# Changing a minibinder against a UspA domain, step by step

A phenylalanine stood out on one strand of the target, a UspA domain-containing protein from Actinomycetes. Around it lay further strand residues, a helix and loops, many bearing acidic side chains. The binder was a helical protein of 75 residues. All structures and outcomes here were computed, and none was measured.

Target sequence: MTKTIVVGVDDSETASAAARKAAELAHALGGELHVLSAYGKFETETFRSGSEEIQFTTEKDANDVASSVVDGLRRDFPDLNLTYAPMEGKPGEALVQAAERLGADVIVVGNKRVQGIARVLGSIARDVAAHAPCDVYVAHTHQRR

Starting binder: SKKKKEVIKILKRLSKRYKHSRRYHRIIRYYIKQVKQAGSDEEIEKILKKAEEAVKDNPSLRRVVRFLIKILKNQ

Predicted starting complex, target first:
């Protein structure tokens, strides 16, 4: 039976480290990894100058973040089944809903040092742990210098 | 200059978009300060090229910075 792992990412180095640990887990289990980035609400912004314009969307930004993480992982895990997608909604809630839809076996979330003294479970990790339909892996992503 | 004001306006909109990303929020605010202090469009272009390198790992953000560079070169 193929194990399905999901991980939530944003544009931080902490998220990239969590995704790498998720990839290591998926690789060890012979499973697949879905890399997901939440964007909250869909919003569009157009930047204009004269006749020139470009469009920015929250969905494309989130998709680009997830895609960039996957591109990095494919170099180290060329045989791993990797997918990516943006997801609408608050990060913890969206990740739980995606895990339900995908039938995930494990949700991986990053955890970072708060206040510099001890690790504290962040609000996203707490939200996921409280509502997850499956096992939750809290990845310690802060590295020593 | 008119282009300087337009660049700053767009960078401020980006800053609000990334307010929850500590890294990119700091980068964008730093470059807003640098552009405000610039004395010419040529100086602003050099500043924006450094900004492009600083955000190269975020394609959506990089695209907006490249658009700002294009604005400076038009006309």
């Amino acid at each position: 039976m193929t194990k399905t792992i999901v991980v939530g990412v944003d544009d931080s180095e902490t998220a990239s480290a969590a995704a790498r640990k998720a990839a290591e887990l998926a690789h060890a289990l012979g499973g697949e990894l879905h890399v997901l980035s939440a964007y909250g609400k869909f919003e569009t912004e157009t930047f204009r100058s004269g006749s020139e314009e470009i469009q920015f969307t929250t969905e494309k930004d989130a998709n680009d973040v997830a895609s960039s993480v996957v591109d990095g992982l494919r170099r180290d895990f060329p045989d791993l089944n990797l997918t990516y997608a943006p997801m609408e909604g608050k990060p913890g809630e969206a990740l739980v809903q995606a895990a339900e839809r995908l039938g995930a076996d494990v949700i991986v979330v990053g955890n970072k040092r708060v206040q510099g003294i001890a690790r504290v479970l962040g609000s996203i990790a707490r939200d996921v742990a409280a509502h997850a339909p499956c096992d939750v892996y809290v990845a310690h992503t802060h590295q020593r210098r | 200059s008119k282009k300087k004001k337009e660049v700053i306006k767009i960078l401020k909109r980006l800053s609000k978009r990334y307010k929850h990303s500590r890294r990119y929020h700091r980068i964008i605010r730093y470059y807003i300060k640098q552009v405000k202090q610039a004395g010419s469009d040529e100086e602003i272009e050099k500043i924006l090229k450094k900004a492009e390198e600083a955000v190269k790992d975020n394609p959506s953000l990089r695209r907006v910075v490249r658009f700002l560079i294009k604005i400076l070169k038009n006309q």

The binder's first and fourth helices met the target around that residue, Phe47. Each step changed the best design so far and was compared with it.

## Step 1: E6K

With E6K, predicted binding was reduced. In the binder's first helix, Glu6 had packed against the target's Ser49 and hydrogen-bonded to it. Lysine kept the bond but not the packing, which may account for the decline. Glu6 stayed.

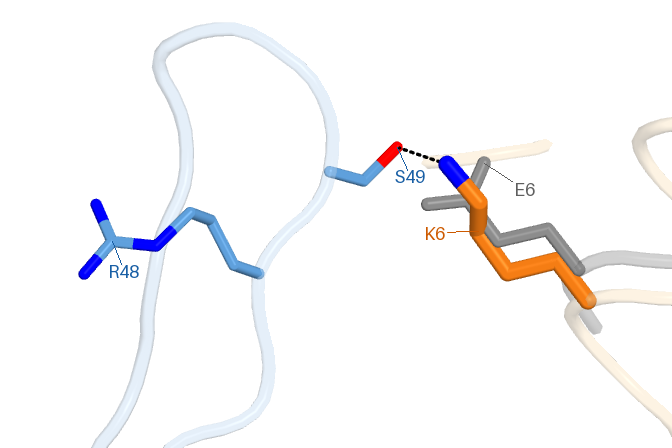
E6K beside target Arg48 and Ser49, with the old side chain gray, the new one orange and the target's residues blue. These views use one predicted model apiece and draw its polar contacts as dashes; a bond that most other predictions lack is treated as absent in the text.

## Step 2: R17L

R17L improved the modelled interface and was carried forward. Arg17, in the first helix, had formed salt bridges with the target's Glu43 and Glu45 and touched Phe56. Leucine lay against all of these without the charge pairing. Binder Leu14 also gained contact with target Phe47, and binder Arg23 with target Asp11 and Glu13. Nonpolar packing beside the aromatic rings may have been worth more than exposed salt bridges, which compete with water.

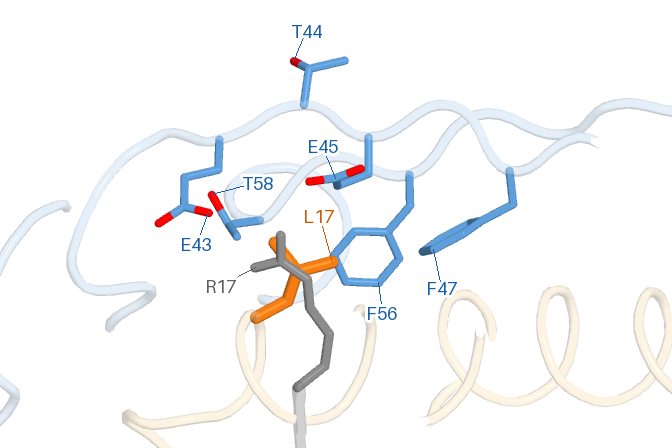
R17L among target residues including Glu43, Glu45, Phe47 and Phe56.

## Step 3: R63Q

R63Q left predicted binding unchanged. Arg63, in the fourth helix, only grazed the target's Ile54 and Gln55 at this stage, while glutamine rested on Ile54. The positive charge seemed dispensable here, but removing it brought no advantage, so arginine remained.

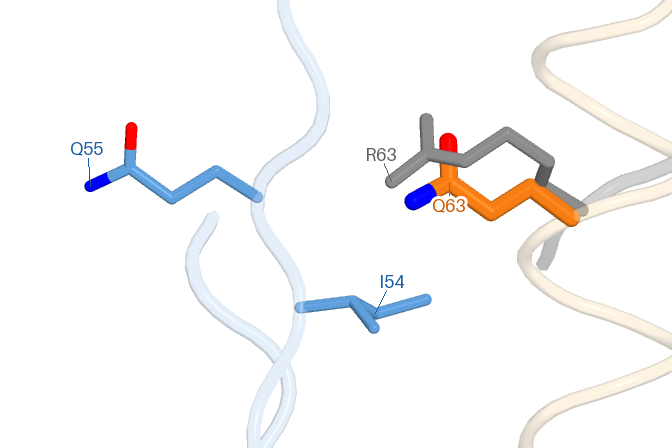
R63Q next to target Ile54 and Gln55.

## Step 4: E6D

E6D was predicted to be harmless. The shorter acid preserved both the hydrogen bond and the packing with target Ser49. Elsewhere, gains and losses appeared to balance: binder Asn74 bonded to target Glu52, Arg63 replaced Val64 against target Ile54, and Arg23 left target Glu13. The change was not kept.

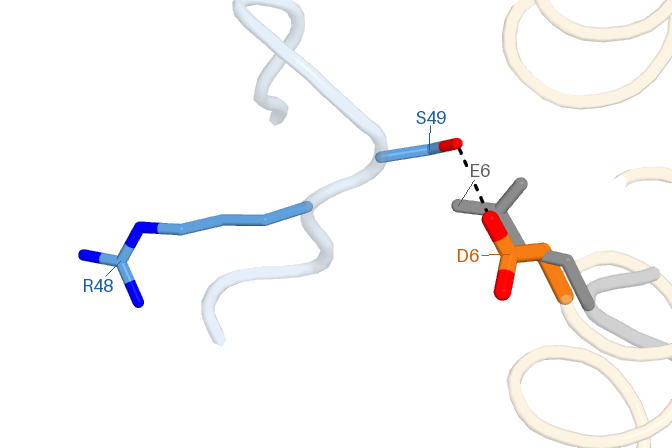
E6D near target Arg48 and Ser49.

## Step 5: N58R

Predicted affinity was much higher with N58R. Asn58, in the loop before the fourth helix, had hydrogen-bonded to Asp61 on the target's helix. Arginine made this a salt bridge and also lay against Val65, although binder Arg23 lost touch with target Glu13. A long, positive side chain probably suited a spot offering both an acid and a nonpolar neighbor. This became the best design so far.

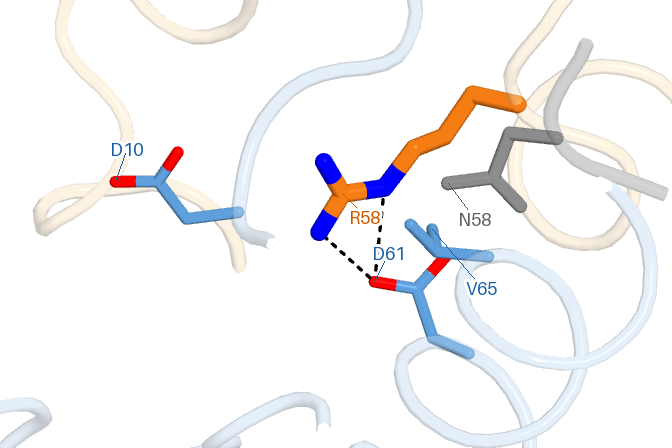
N58R with target Asp10, Asp61 and Val65.

## Step 6: E6K+L61I

Together, E6K+L61I made no real difference to predicted binding. This time Lys6 both bonded to and packed against target Ser49. In the fourth helix, Leu61 had brushed the target's Asp61, whereas isoleucine made no lasting contact, and binder Leu14 slipped off target Phe47. The retained packing might explain why lysine fared differently than in step 1, but the surrounding design also differed. Neither change was adopted.

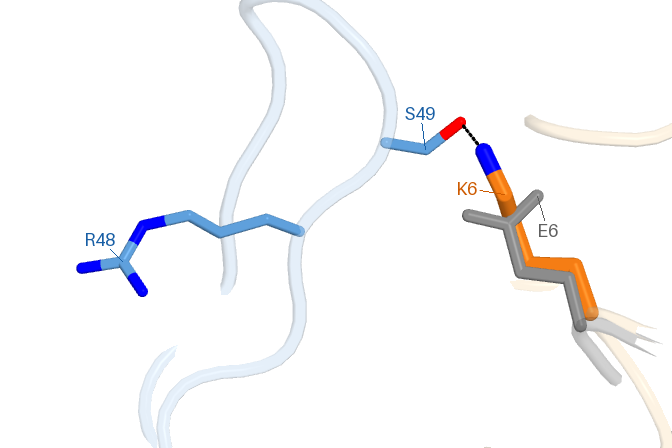
E6K, one of the paired changes, beside target Arg48 and Ser49.

## Step 7: K19R+P59L

Predicted binding was improved by K19R+P59L, and both were carried forward. In the loop after the first helix, Lys19 had no stable partner, but arginine formed a salt bridge with target Glu43. At the start of the fourth helix, Leu59 rested on target Asp64 as proline had. Binder Ser60 added a backbone hydrogen bond to Asp64, and Arg63 settled against target Ile54. Either change could have contributed, and this step could not separate them.

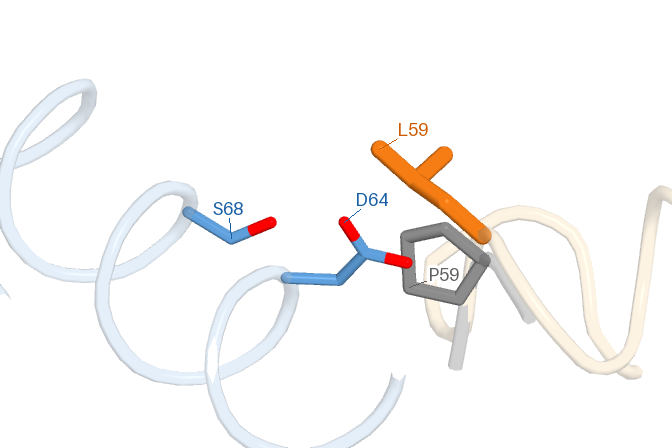
P59L, one of the paired changes, near target Asp64 and Ser68.

## Step 8: N74R

Predicted affinity held level with N74R. Near the binder's C-terminus, Asn74 had scarcely reached target Glu52. Arginine hydrogen-bonded to and packed against target Ser49, which binder Phe67 now touched too. These additions at the rim apparently counted for little, and Asn74 stayed.

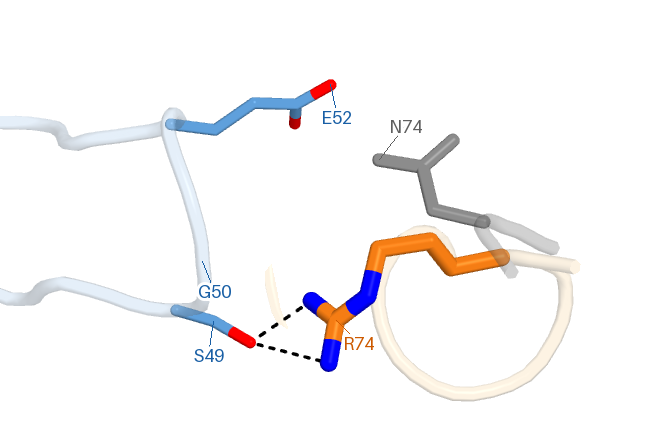
N74R near target Ser49, Gly50 and Glu52.

## Step 9: Y18R

The modelled interface deteriorated sharply with Y18R. Tyr18, in the first helix, had packed against the target's Phe56 and Asp61 and hydrogen-bonded to the latter. Arginine held no contact, despite the nearby acid. Binder Arg19 abandoned target Glu43 for Tyr39, Phe56 and Thr58, while Leu14 and Leu17 lost target Phe47 and Glu45, respectively. The tyrosine, which was retained, probably organized this whole region with its rigid ring and hydroxyl.

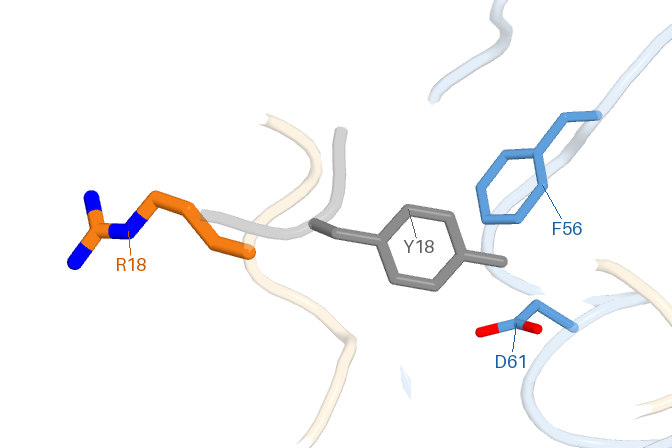
Y18R beside target Phe56 and Asp61.

## Step 10: F67M

F67M was predicted to be harmful. From the fourth helix, Phe67 had covered the target's Phe47, Arg48, Glu52, Glu53 and Ile54. Methionine picked up Ser49 but lost Glu52 and Glu53. The hydrogen bond from binder Glu6 to target Ser49 also disappeared, as did the backbone bond from Ser60 to target Asp64. A flexible chain seemed a poor substitute for a broad ring across these strands, so Phe67 remained.

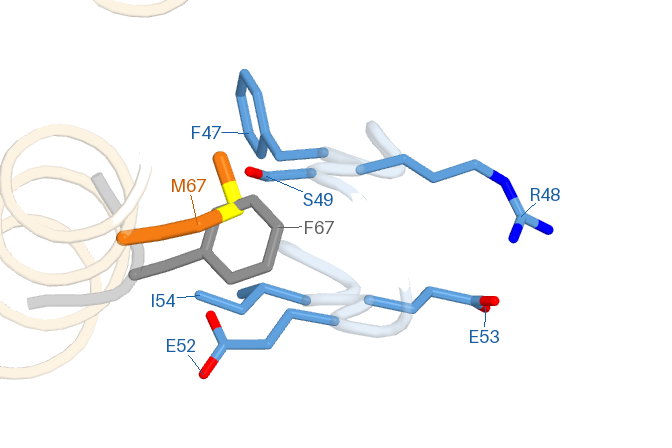
F67M against target Phe47, Arg48, Ser49, Glu52, Glu53 and Ile54.

## Step 11: Y24W

With Y24W, predicted binding was essentially the same. Tyr24, in the second helix, had leaned on Asp11 in a target loop. Tryptophan did likewise and added a hydrogen bond, but binder Ser21 lost its own bond to Asp11 and Leu14 left target Phe47. The exchange looked roughly even, and tyrosine was kept.

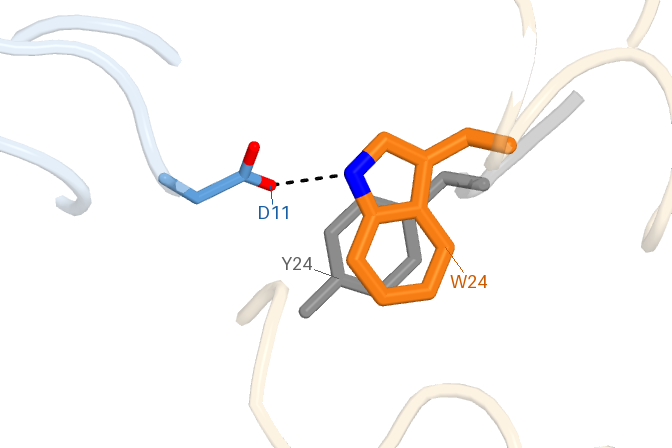
Y24W next to target Asp11.

## Step 12: L72I

L72I proved neutral for the modelled interface. Neither side chain at this fourth-helix position made a lasting contact with the target, so a swap between similar nonpolar residues presumably had little to alter. Leu72 stayed.

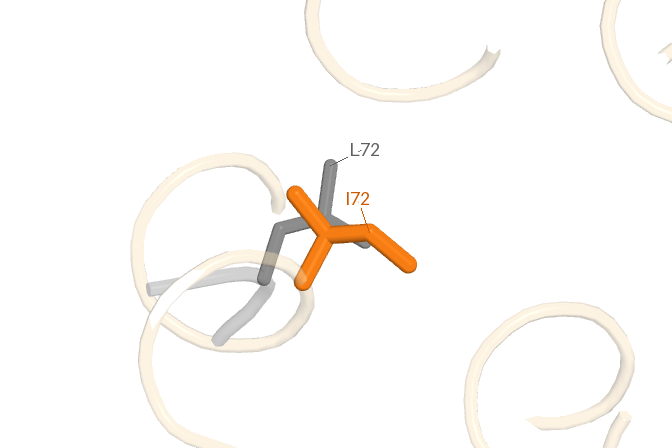
L72I, with no target residue close enough to be drawn.

## Step 13: R19Y

Predicted affinity was lower after R19Y. The binder's loop lost its salt bridge to target Glu43, and tyrosine found no other partner. As a lone change, this supported a real contribution from Arg19, which was retained, though it did not establish what P59L had added in step 7.

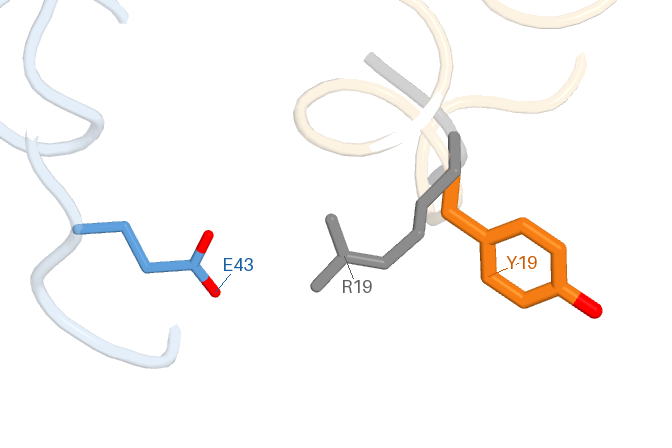
R19Y near target Glu43.

## Step 14: D41L+N74R

The pair D41L+N74R was predicted to be harmless. Position 41, in the third helix, did not engage the target as either aspartate or leucine. Arg74 again packed against and bonded to target Ser49, now through that residue's backbone as well. As in step 8, the extra contact brought no evident benefit, and both changes were dropped.

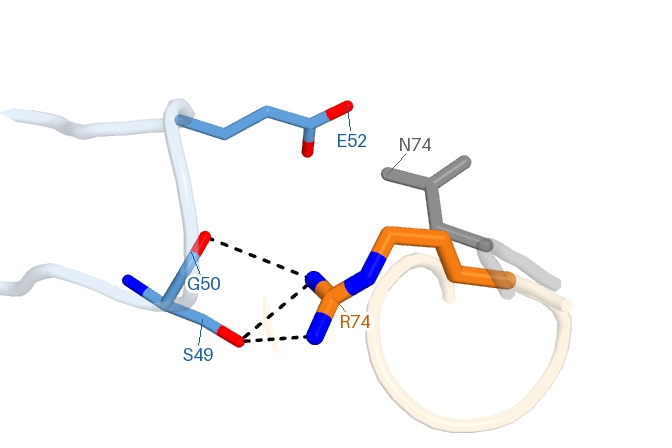
N74R, one of the paired changes, beside target Ser49, Gly50 and Glu52.

## Step 15: L59F+F67D

L59F+F67D greatly reduced predicted binding and was discarded. Phe59 rested on target Asp64 just as leucine had. Asp67 bonded to target Ser49 but, of the ring's former partners, kept only Ile54. The same Glu6 and Ser60 hydrogen bonds vanished as in step 10. Putting a small acid beside the target's Phe47 and glutamates was the likelier cause, although L59F was never tested alone.

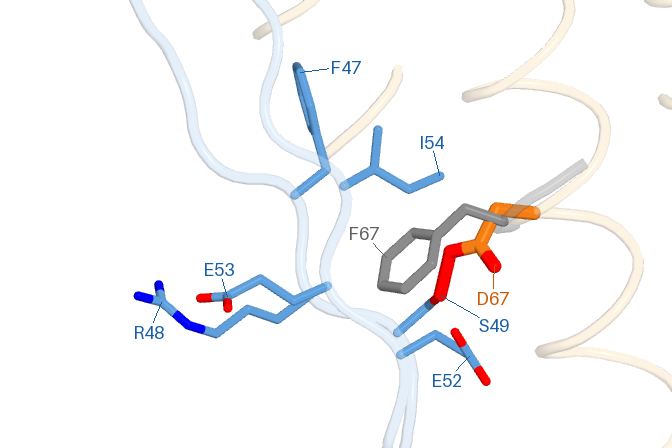
F67D, one of the paired changes, among target residues including Phe47, Ser49, Glu52 and Ile54.

## Step 16: R19V+V64L

With R19V+V64L, the modelled interface deteriorated. Valine at position 19 offered nothing in place of the salt bridge to target Glu43. In the fourth helix, Val64 had touched target Phe47, and leucine extended to Ile54 and Phe56 as well. Binder Arg63 lost target Ile54, while Arg13 gained packing on target Glu45. Given step 13, losing Arg19 could explain the decline, leaving the effect of V64L unresolved. Neither was kept.

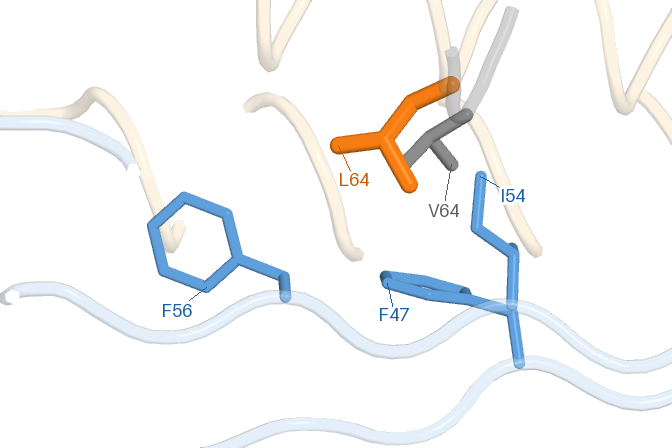
V64L, one of the paired changes, against target Phe47, Ile54 and Phe56.

## What the predictions favor

The best design overall came from step 7 and carried R17L+K19R+N58R+P59L. Its interface was modelled with confidence, and its predicted binding was much improved over the start.

Final binder: SKKKKEVIKILKRLSKLYRHSRRYHRIIRYYIKQVKQAGSDEEIEKILKKAEEAVKDRLSLRRVVRFLIKILKNQ

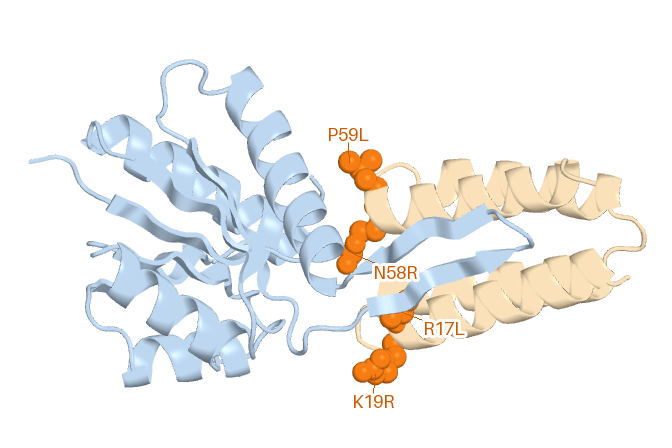
The whole final complex, with the target pale blue, the binder pale orange and the side chains that differ from the start as orange spheres.

The predictions favored a nonpolar center over the target's Phe47, Ile54 and Phe56. The binder needed a broad aromatic ring at position 67 and did far better with tyrosine than arginine at 18, where packing came with a hydrogen bond to target Asp61. Leucine was preferred to arginine at 17, and Ile10, Leu14 and Val64 also lay against Phe47.

Around that center, the models favored arginines placed to reach particular target acids: Arg19 for Glu43, and Arg58 for Asp61 and, in the final complex, Asp11. Binder Arg13 and Lys70 paired with target Glu45 and Glu52, and Ser60 bonded to target Asp64, but these were never varied. Extra contacts from positions 24 and 74 brought no predicted gain.

The predictions argued against giving up the ring at 18 or 67, removing the arginine at 19, or adding positive charge merely because a target acid lay nearby.